Nanobody design against 6-carboxy-5,6,7,8-tetrahydropterin synthase

Target, from Actinomycetes: MLTITKEFHFSSSHVLDRLPEGHPCARMHGHNYVVVLELSAPRAELNHAGFVRDYRELDVFKKWLDDTLDHRHLNEVMDGVSPSAENLAVWIHDLWREQLPELTAVRVSETPKTWVVYRPAPLRGPAG

Starting nanobody, numbered sequentially along the chain: QVQLVETGGGLVQAGGSLRLSCVASGGTSNIFSMGWFRQAPGKERDFVAGIYFASDVTYYQDSVKGRFTISRDNAKNTVYLQMNSLKPEDTAVYYCKAKVRTPSNPLTLDDVWGRGTLVTVSS

A model of the two together, with the target as the first chain:
Amino acid sequence: MLTITKEFHFSSSHVLDRLPEGHPCARMHGHNYVVVLELSAPRAELNHAGFVRDYRELDVFKKWLDDTLDHRHLNEVMDGVSPSAENLAVWIHDLWREQLPELTAVRVSETPKTWVVYRPAPLRGPAG
Amino acid sequence: QVQLVETGGGLVQAGGSLRLSCVASGGTSNIFSMGWFRQAPGKERDFVAGIYFASDVTYYQDSVKGRFTISRDNAKNTVYLQMNSLKPEDTAVYYCKAKVRTPSNPLTLDDVWGRGTLVTVSS
């Protein structure tokens, strides 16, 4: 099993919904997010050039990030879902899994030292 | 066009239980997620619970965690909301909502709403 990764960045905002009204930090806050896509394939399933996937084919994901999340208010984009890094990782994975069948994990960070990794449990296919 | 029909609302005493159902029809293979919202008289429509269709990951408003459970029956295109330990403040019209992939761009999601079902919790 070979895995490639590509890192993407966007900036977005949200409201901290657990702070008291009138608190100085109860207003909109901006975060710089890092998203890493992990794509995996067995060595026998590499493409003609010997790649899991050409990194340039992920430009559609970058454009989608720029159009959908970058400089947006995440509370509105993620309608009803708390905009935590955990929820964002699941949301991105579930939205993109059909377009990127090699996608095995999504990692999200909103601070330099902390990361969420959403790695879906292996599907129970026909054999198991 | 996806269409949603809610059932299961009614009158129940505090501490009781109800099970809401939302049946989806038309283009149901395009459903990304479904969930429940509620609107009490004079209040804004608020999120209650949701479920992603690809992963079956569920998520809840804090005020209902441990009391409400969202689930689905994929064979019947139905999402349920099991509401236990009901309180008078749970009184509201409950709406089913779906996020549906658009035909031209499956990465773009449209909202579809049901008509709502009334839940009244009496003391």

All structures here, and every gain, loss or tie, are computational estimates rather than measurements.

Variant 1. The starting nanobody is the first reference. L107R replaces a CDR3 leucine that rests against target L95, W96 and Q99. The calculation disfavors the change. No reliable binding pose emerges, possibly because a long, charged side chain suits this largely nonpolar helical patch poorly.

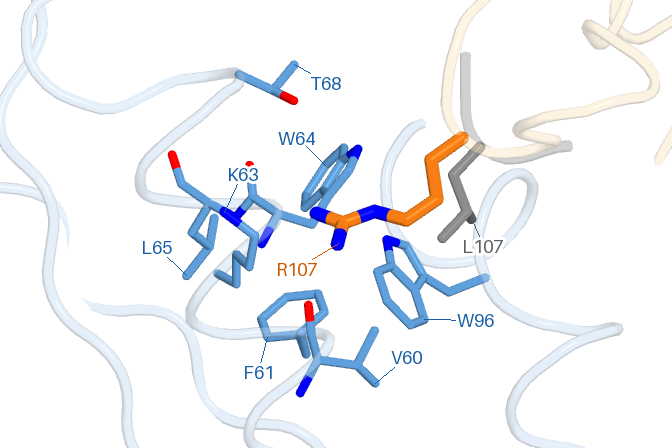
L107R overlaid on the reference pose near target W64 and W96, with the old side chain gray, the new one orange and target residues blue. The close-ups each come from a single predicted structure, whose polar contacts are dashed; the discussion ignores those that don't recur across predictions.

Variant 2. K99Q alters a CDR3 lysine that forms a salt bridge with D79 in a target loop. Binding is predicted to weaken, and the nanobody's placement becomes uncertain. Glutamine is neutral, so the likely cost is the lost attraction to the aspartate.

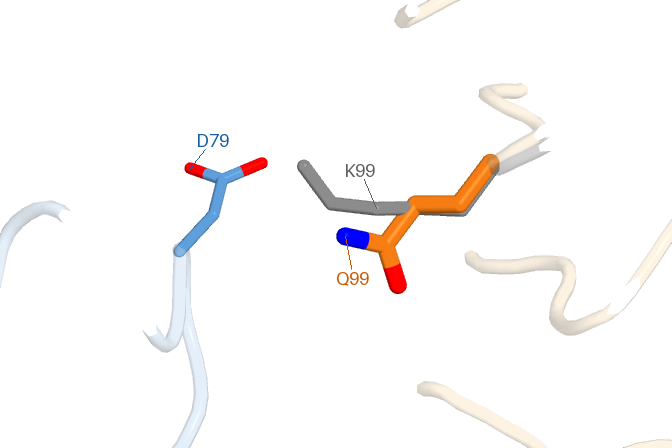
K99Q overlaid on the reference pose beside target D79.

Variant 3. T102G removes a CDR3 side chain that has no stable contact with the target. The calculation rates it about level with the reference, which stays. Glycine makes no lasting contact either. Elsewhere, the salt bridge from framework D62 to target R18 disappears at no evident cost.

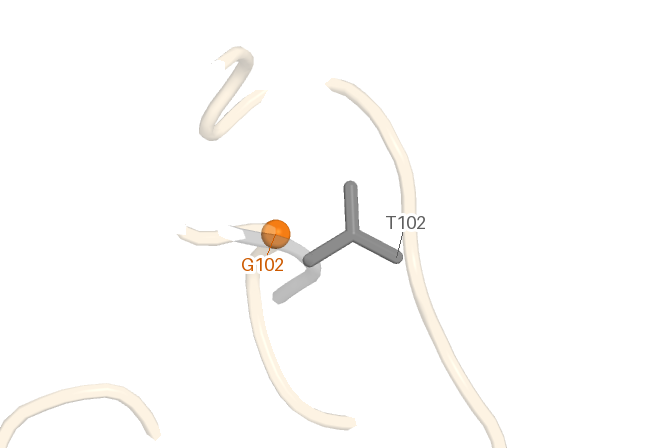
T102G, with no target residue near enough to draw.

Variant 4. A54L enlarges a CDR2 alanine lying against D94 and R97 on a target helix. The change is predicted to strengthen binding and becomes the reference. Leucine keeps both neighbors and reaches target L123, probably burying more nonpolar surface. Binder S55 gains a backbone hydrogen bond to target D94 and binder V57 meets target Y118, while the D62 salt bridge drops out.

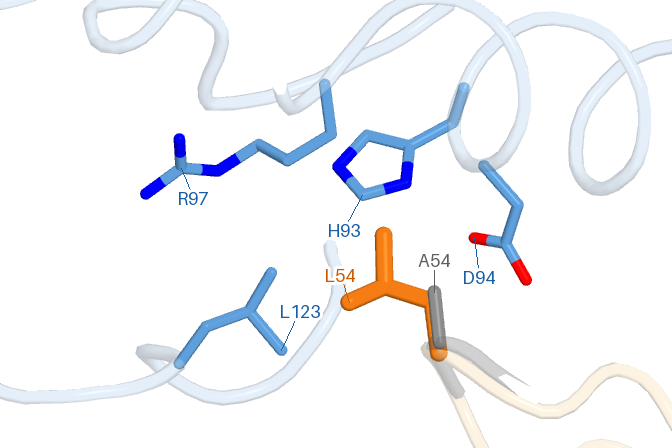
A54L among target H93, D94, R97 and L123.

Variant 5. Y52F, L54S, V57T and K99R are made together. In the reference, CDR2 residue Y52 touches target V90 and W91, L54 touches D94, R97 and L123, V57 touches V90 and Y118, and K99 pairs with D79. The calculation strongly disfavors the set and finds no dependable pose. Making positions 54 and 57 more polar may hurt, but this variant cannot single out a cause.

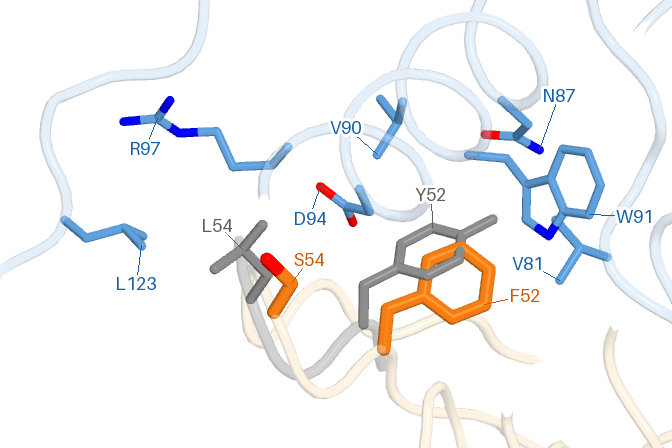
Y52F and L54S near target V90, W91, D94, R97 and L123.

Variant 6. Y52R, L54S, K99R and L107V revisit three of those positions and add L107, which here touches target W64, L95, W96 and Q99. Predicted binding is about the same, so none is kept. Binder R52 forms a salt bridge with target D94, R99 hydrogen-bonds to the backbone of target V77, and the V107 backbone bonds to target W64. However, S54 only grazes the target, V57 loses its contacts and S55 loses its backbone bond. Gains and losses may cancel.

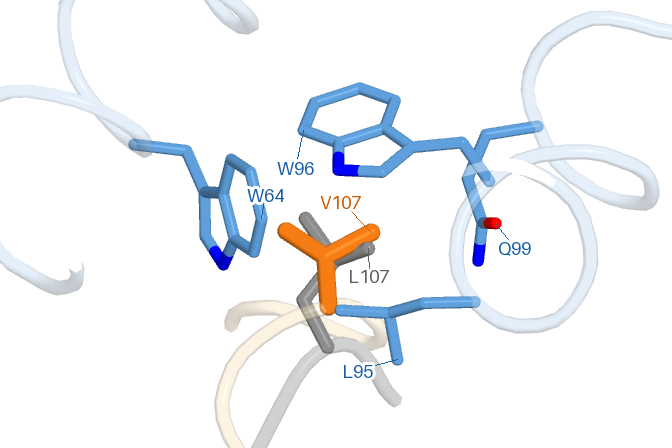
L107V beside target W64, L95, W96 and Q99.

Variant 7. K99R is now made alone, at the lysine paired with target D79. The calculation favors it, and it joins A54L in the reference. Arginine keeps the salt bridge and also lies against the aspartate, although binder V57 leaves target Y118. Its broad, flat guanidinium group may fit this acidic loop better than lysine's amine.

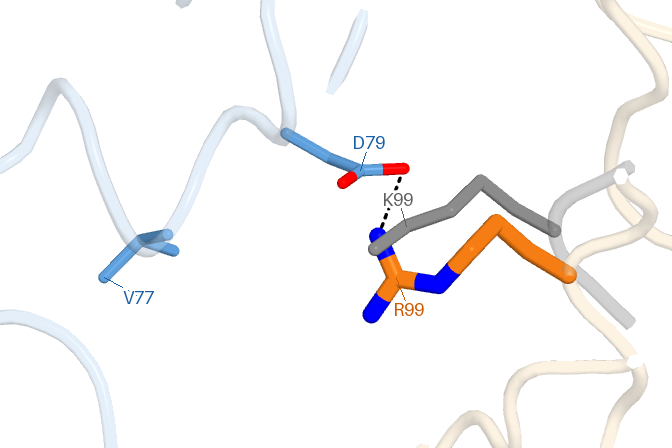
K99R near target V77 and D79.

Variant 8. L54G strips away the leucine that contacts target D94 and R97. Binding is predicted to weaken sharply. Glycine only brushes R97, and other contacts go too: binder Y52 with target V90, R101 with target L95, and the R99 salt bridge. Framework F37 newly touches target D79. Lost bulk and a more flexible CDR2 may together shift the whole nanobody.

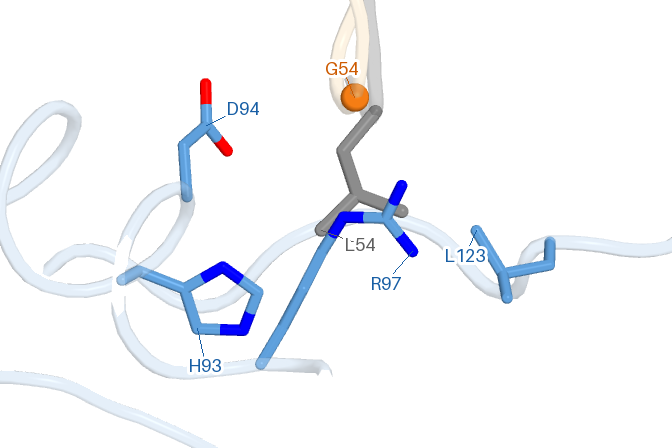
L54G with target H93, D94, R97 and L123.

Variant 9. Y52P replaces the tyrosine that now lies against target V90, W91 and D94. It is heavily disfavored by the calculation, with no trustworthy pose. Proline has a short reach, restricts the backbone and lacks an amide hydrogen, so it may distort CDR2.

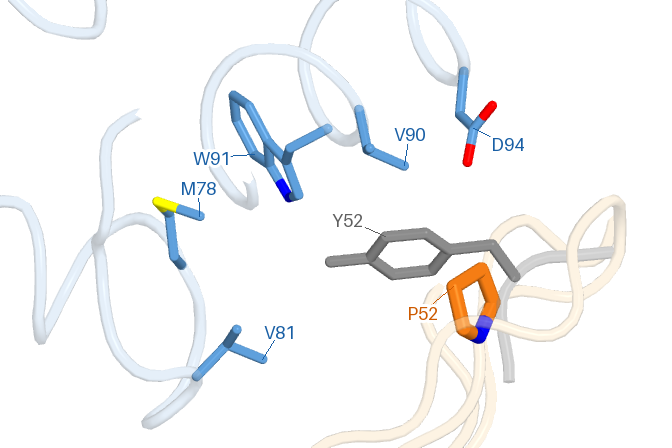
Y52P near target V81, V90, W91 and D94.

Variant 10. Y52F removes only the hydroxyl from the same tyrosine. Predicted binding falls steeply, and the pose is again unresolved. The tyrosine's contacts do not explain so large an effect. This change alone could account for the result of variant 5.

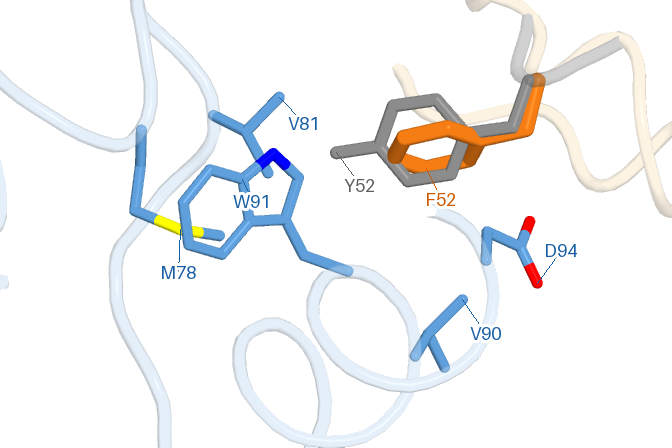
Y52F overlaid on the reference pose near target V90, W91 and D94.

Variant 11. F32G, V57I, R99N and L107I span all three CDRs. Beforehand, F32 in CDR1 sits against target W91, D94 and L95, V57 against V90, R99 against D79, and L107 against L95 and W96. The combination is predicted to weaken binding greatly and yields no settled pose. Losing the aromatic ring and the positive charge are plausible causes, but neither is isolated.

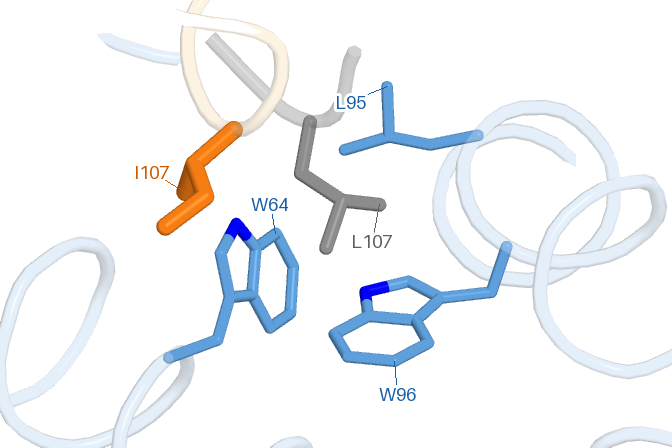
L107I overlaid on the reference pose beside target W64, L95 and W96.

Variant 12. Y59L changes a CDR2 tyrosine that touches target V81 and N87. The calculation shows no clear preference, and tyrosine is retained. Leucine keeps V81 but loses N87, suggesting that nonpolar contact with the valine is enough here.

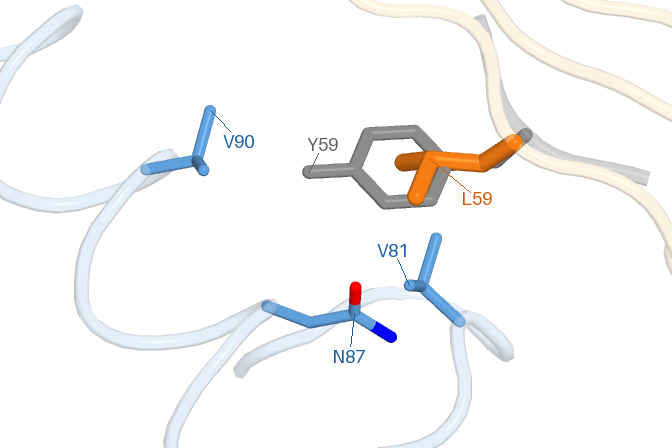
Y59L near target V81, N87 and V90.

Variant 13. F32L substitutes leucine for the ring that meets target W91, D94 and L95. The calculation disfavors it by a wide margin and cannot place the nanobody reliably. Hydrophobicity alone seems insufficient, and the broad aromatic face may be needed beside the tryptophan. The glycine in variant 11 also lacks that face.

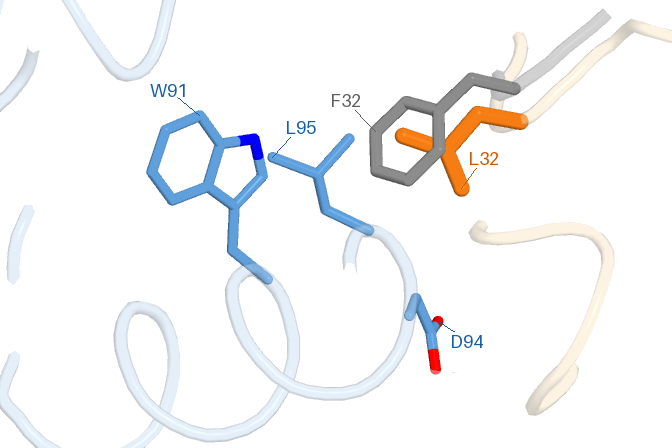
F32L beside target W91, D94 and L95.

Variant 14. R101G removes a CDR3 arginine that rests on target L95 and hydrogen-bonds to the backbone of D94 and L95. Much weaker binding is predicted, with no credible pose. Arginine can donate hydrogen bonds to exposed carbonyls toward the end of a helix. Glycine probably forfeits that anchor and may also loosen the loop.

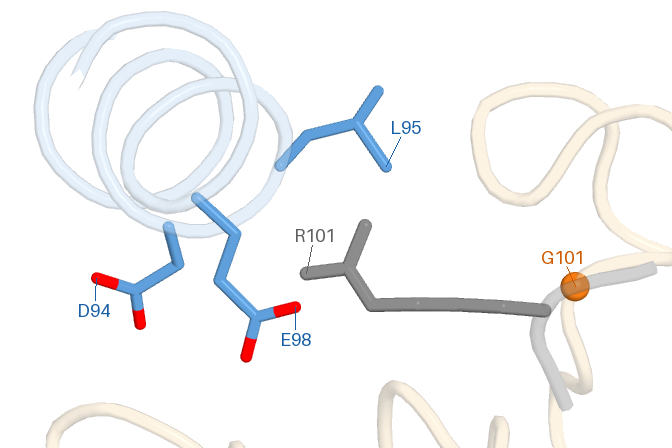
R101G near target D94, L95 and E98.

Variant 15. Y52L returns to the tyrosine against target V90, W91 and D94. The calculation favors the leucine, which enters the reference. It touches the same residues. Elsewhere, binder R99 loses its salt bridge to target D79, while binder D111 moves away from that aspartate, perhaps easing repulsion. A branched side chain may fit better here. The tyrosine hydroxyl is evidently not essential, so the result with phenylalanine remains unexplained.

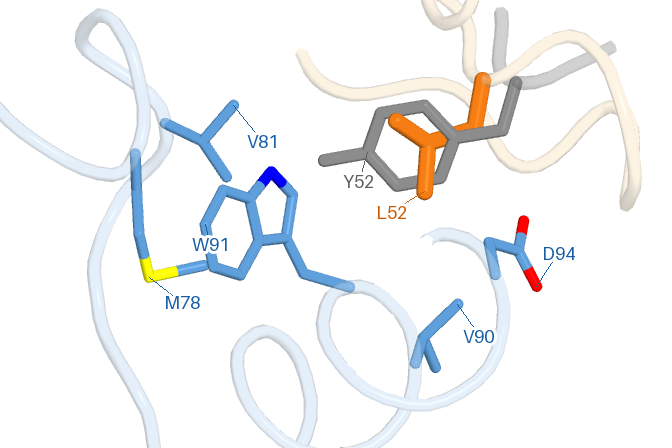
Y52L near target V81, V90, W91 and D94.

Variant 16. T102G is repeated on the updated reference, where the threonine still has no persistent target contact. Predicted binding is essentially unchanged, and threonine stays. Glycine again makes no stable contact, consistent with a position outside the interface.

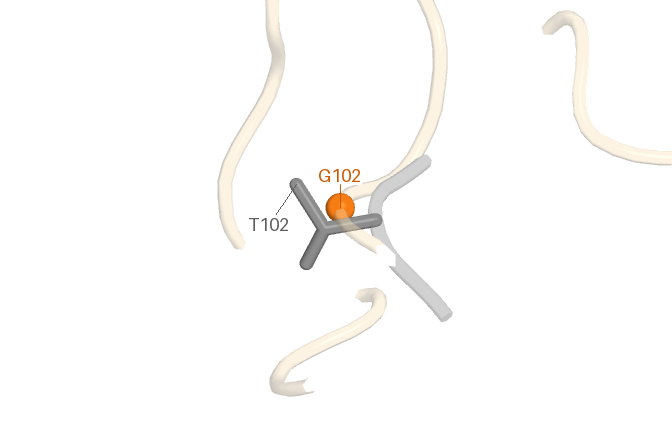
T102G, with no target residue within drawing range.

Variant 17. M34V, S55L, L107G and D111S are combined. Binder M34 and D111 have no stable target contact, S55 hydrogen-bonds to target D94, and L107 touches target L95, W96 and Q99. The set is predicted to strengthen binding, and all four are carried forward. L55 trades the hydrogen bonds for contact with target P120 and L123. The G107 backbone bonds to target W64, and neighboring P106 settles against target V60, W96 and Q99, perhaps using space the leucine vacates. V34 and S111 remain off the target, and binder R99 loses a hydrogen bond to the backbone of target V77. The added nonpolar contacts may explain the gain, but no single change can be credited.

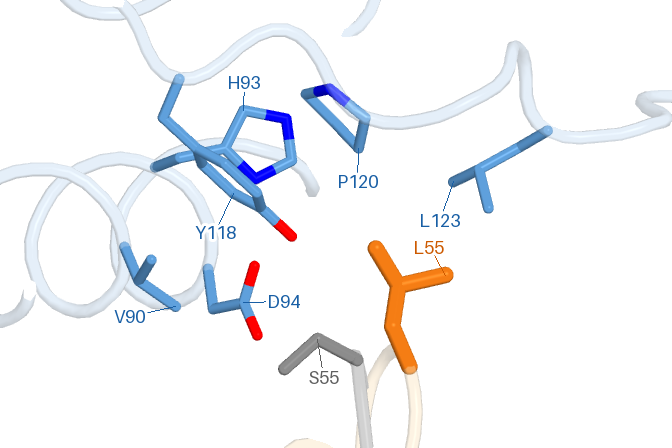
S55L near target D94, Y118, P120 and L123.

Variant 17 is the best design overall and is strongly favored over the start by the calculation, with a confidently modelled interface. It carries M34V, Y52L, A54L, S55L, K99R, L107G and D111S.

Final sequence: QVQLVETGGGLVQAGGSLRLSCVASGGTSNIFSVGWFRQAPGKERDFVAGILFLLDVTYYQDSVKGRFTISRDNAKNTVYLQMNSLKPEDTAVYYCKARVRTPSNPGTLDSVWGRGTLVTVSS

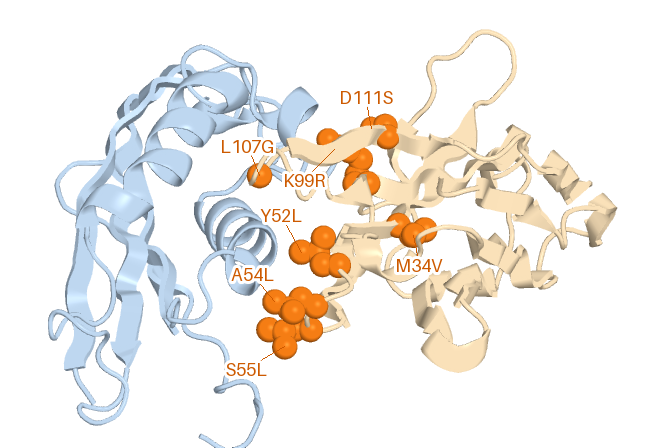
The final complex, with the target pale blue, the nanobody pale orange and side chains that differ from the start as orange spheres.

The predictions favor a binder that covers the target's helical surface from V90 to Q99 with well-fitted, mostly nonpolar side chains. The clearest preferences are phenylalanine at binder position 32, against target W91 and L95; leucine at 52, against W91 and D94; leucine at 54, against D94 and R97; and arginine at 101, which in the final model bonds to the D94 backbone and pairs with E98. Binder V57 and L109 add contact with target V90 and L95. Leucine at 55 and glycine at 107 beside P106 extend the interface, though they are supported only as part of a combination.

Near target D79, the calculation favors positive charge. Arginine is preferred at binder position 99, although K97 supplies the salt bridge in the final model. Framework F37 and F47 cover the target loop from D79 to V81, and D62 pairs with target R18, a contact that comes and goes. Position 59 accepts tyrosine or leucine, and 102 accepts threonine or glycine.

The predictions argue against leucine at 32, proline or phenylalanine at 52, glycine at 54 or 101, glutamine at 99 and arginine at 107.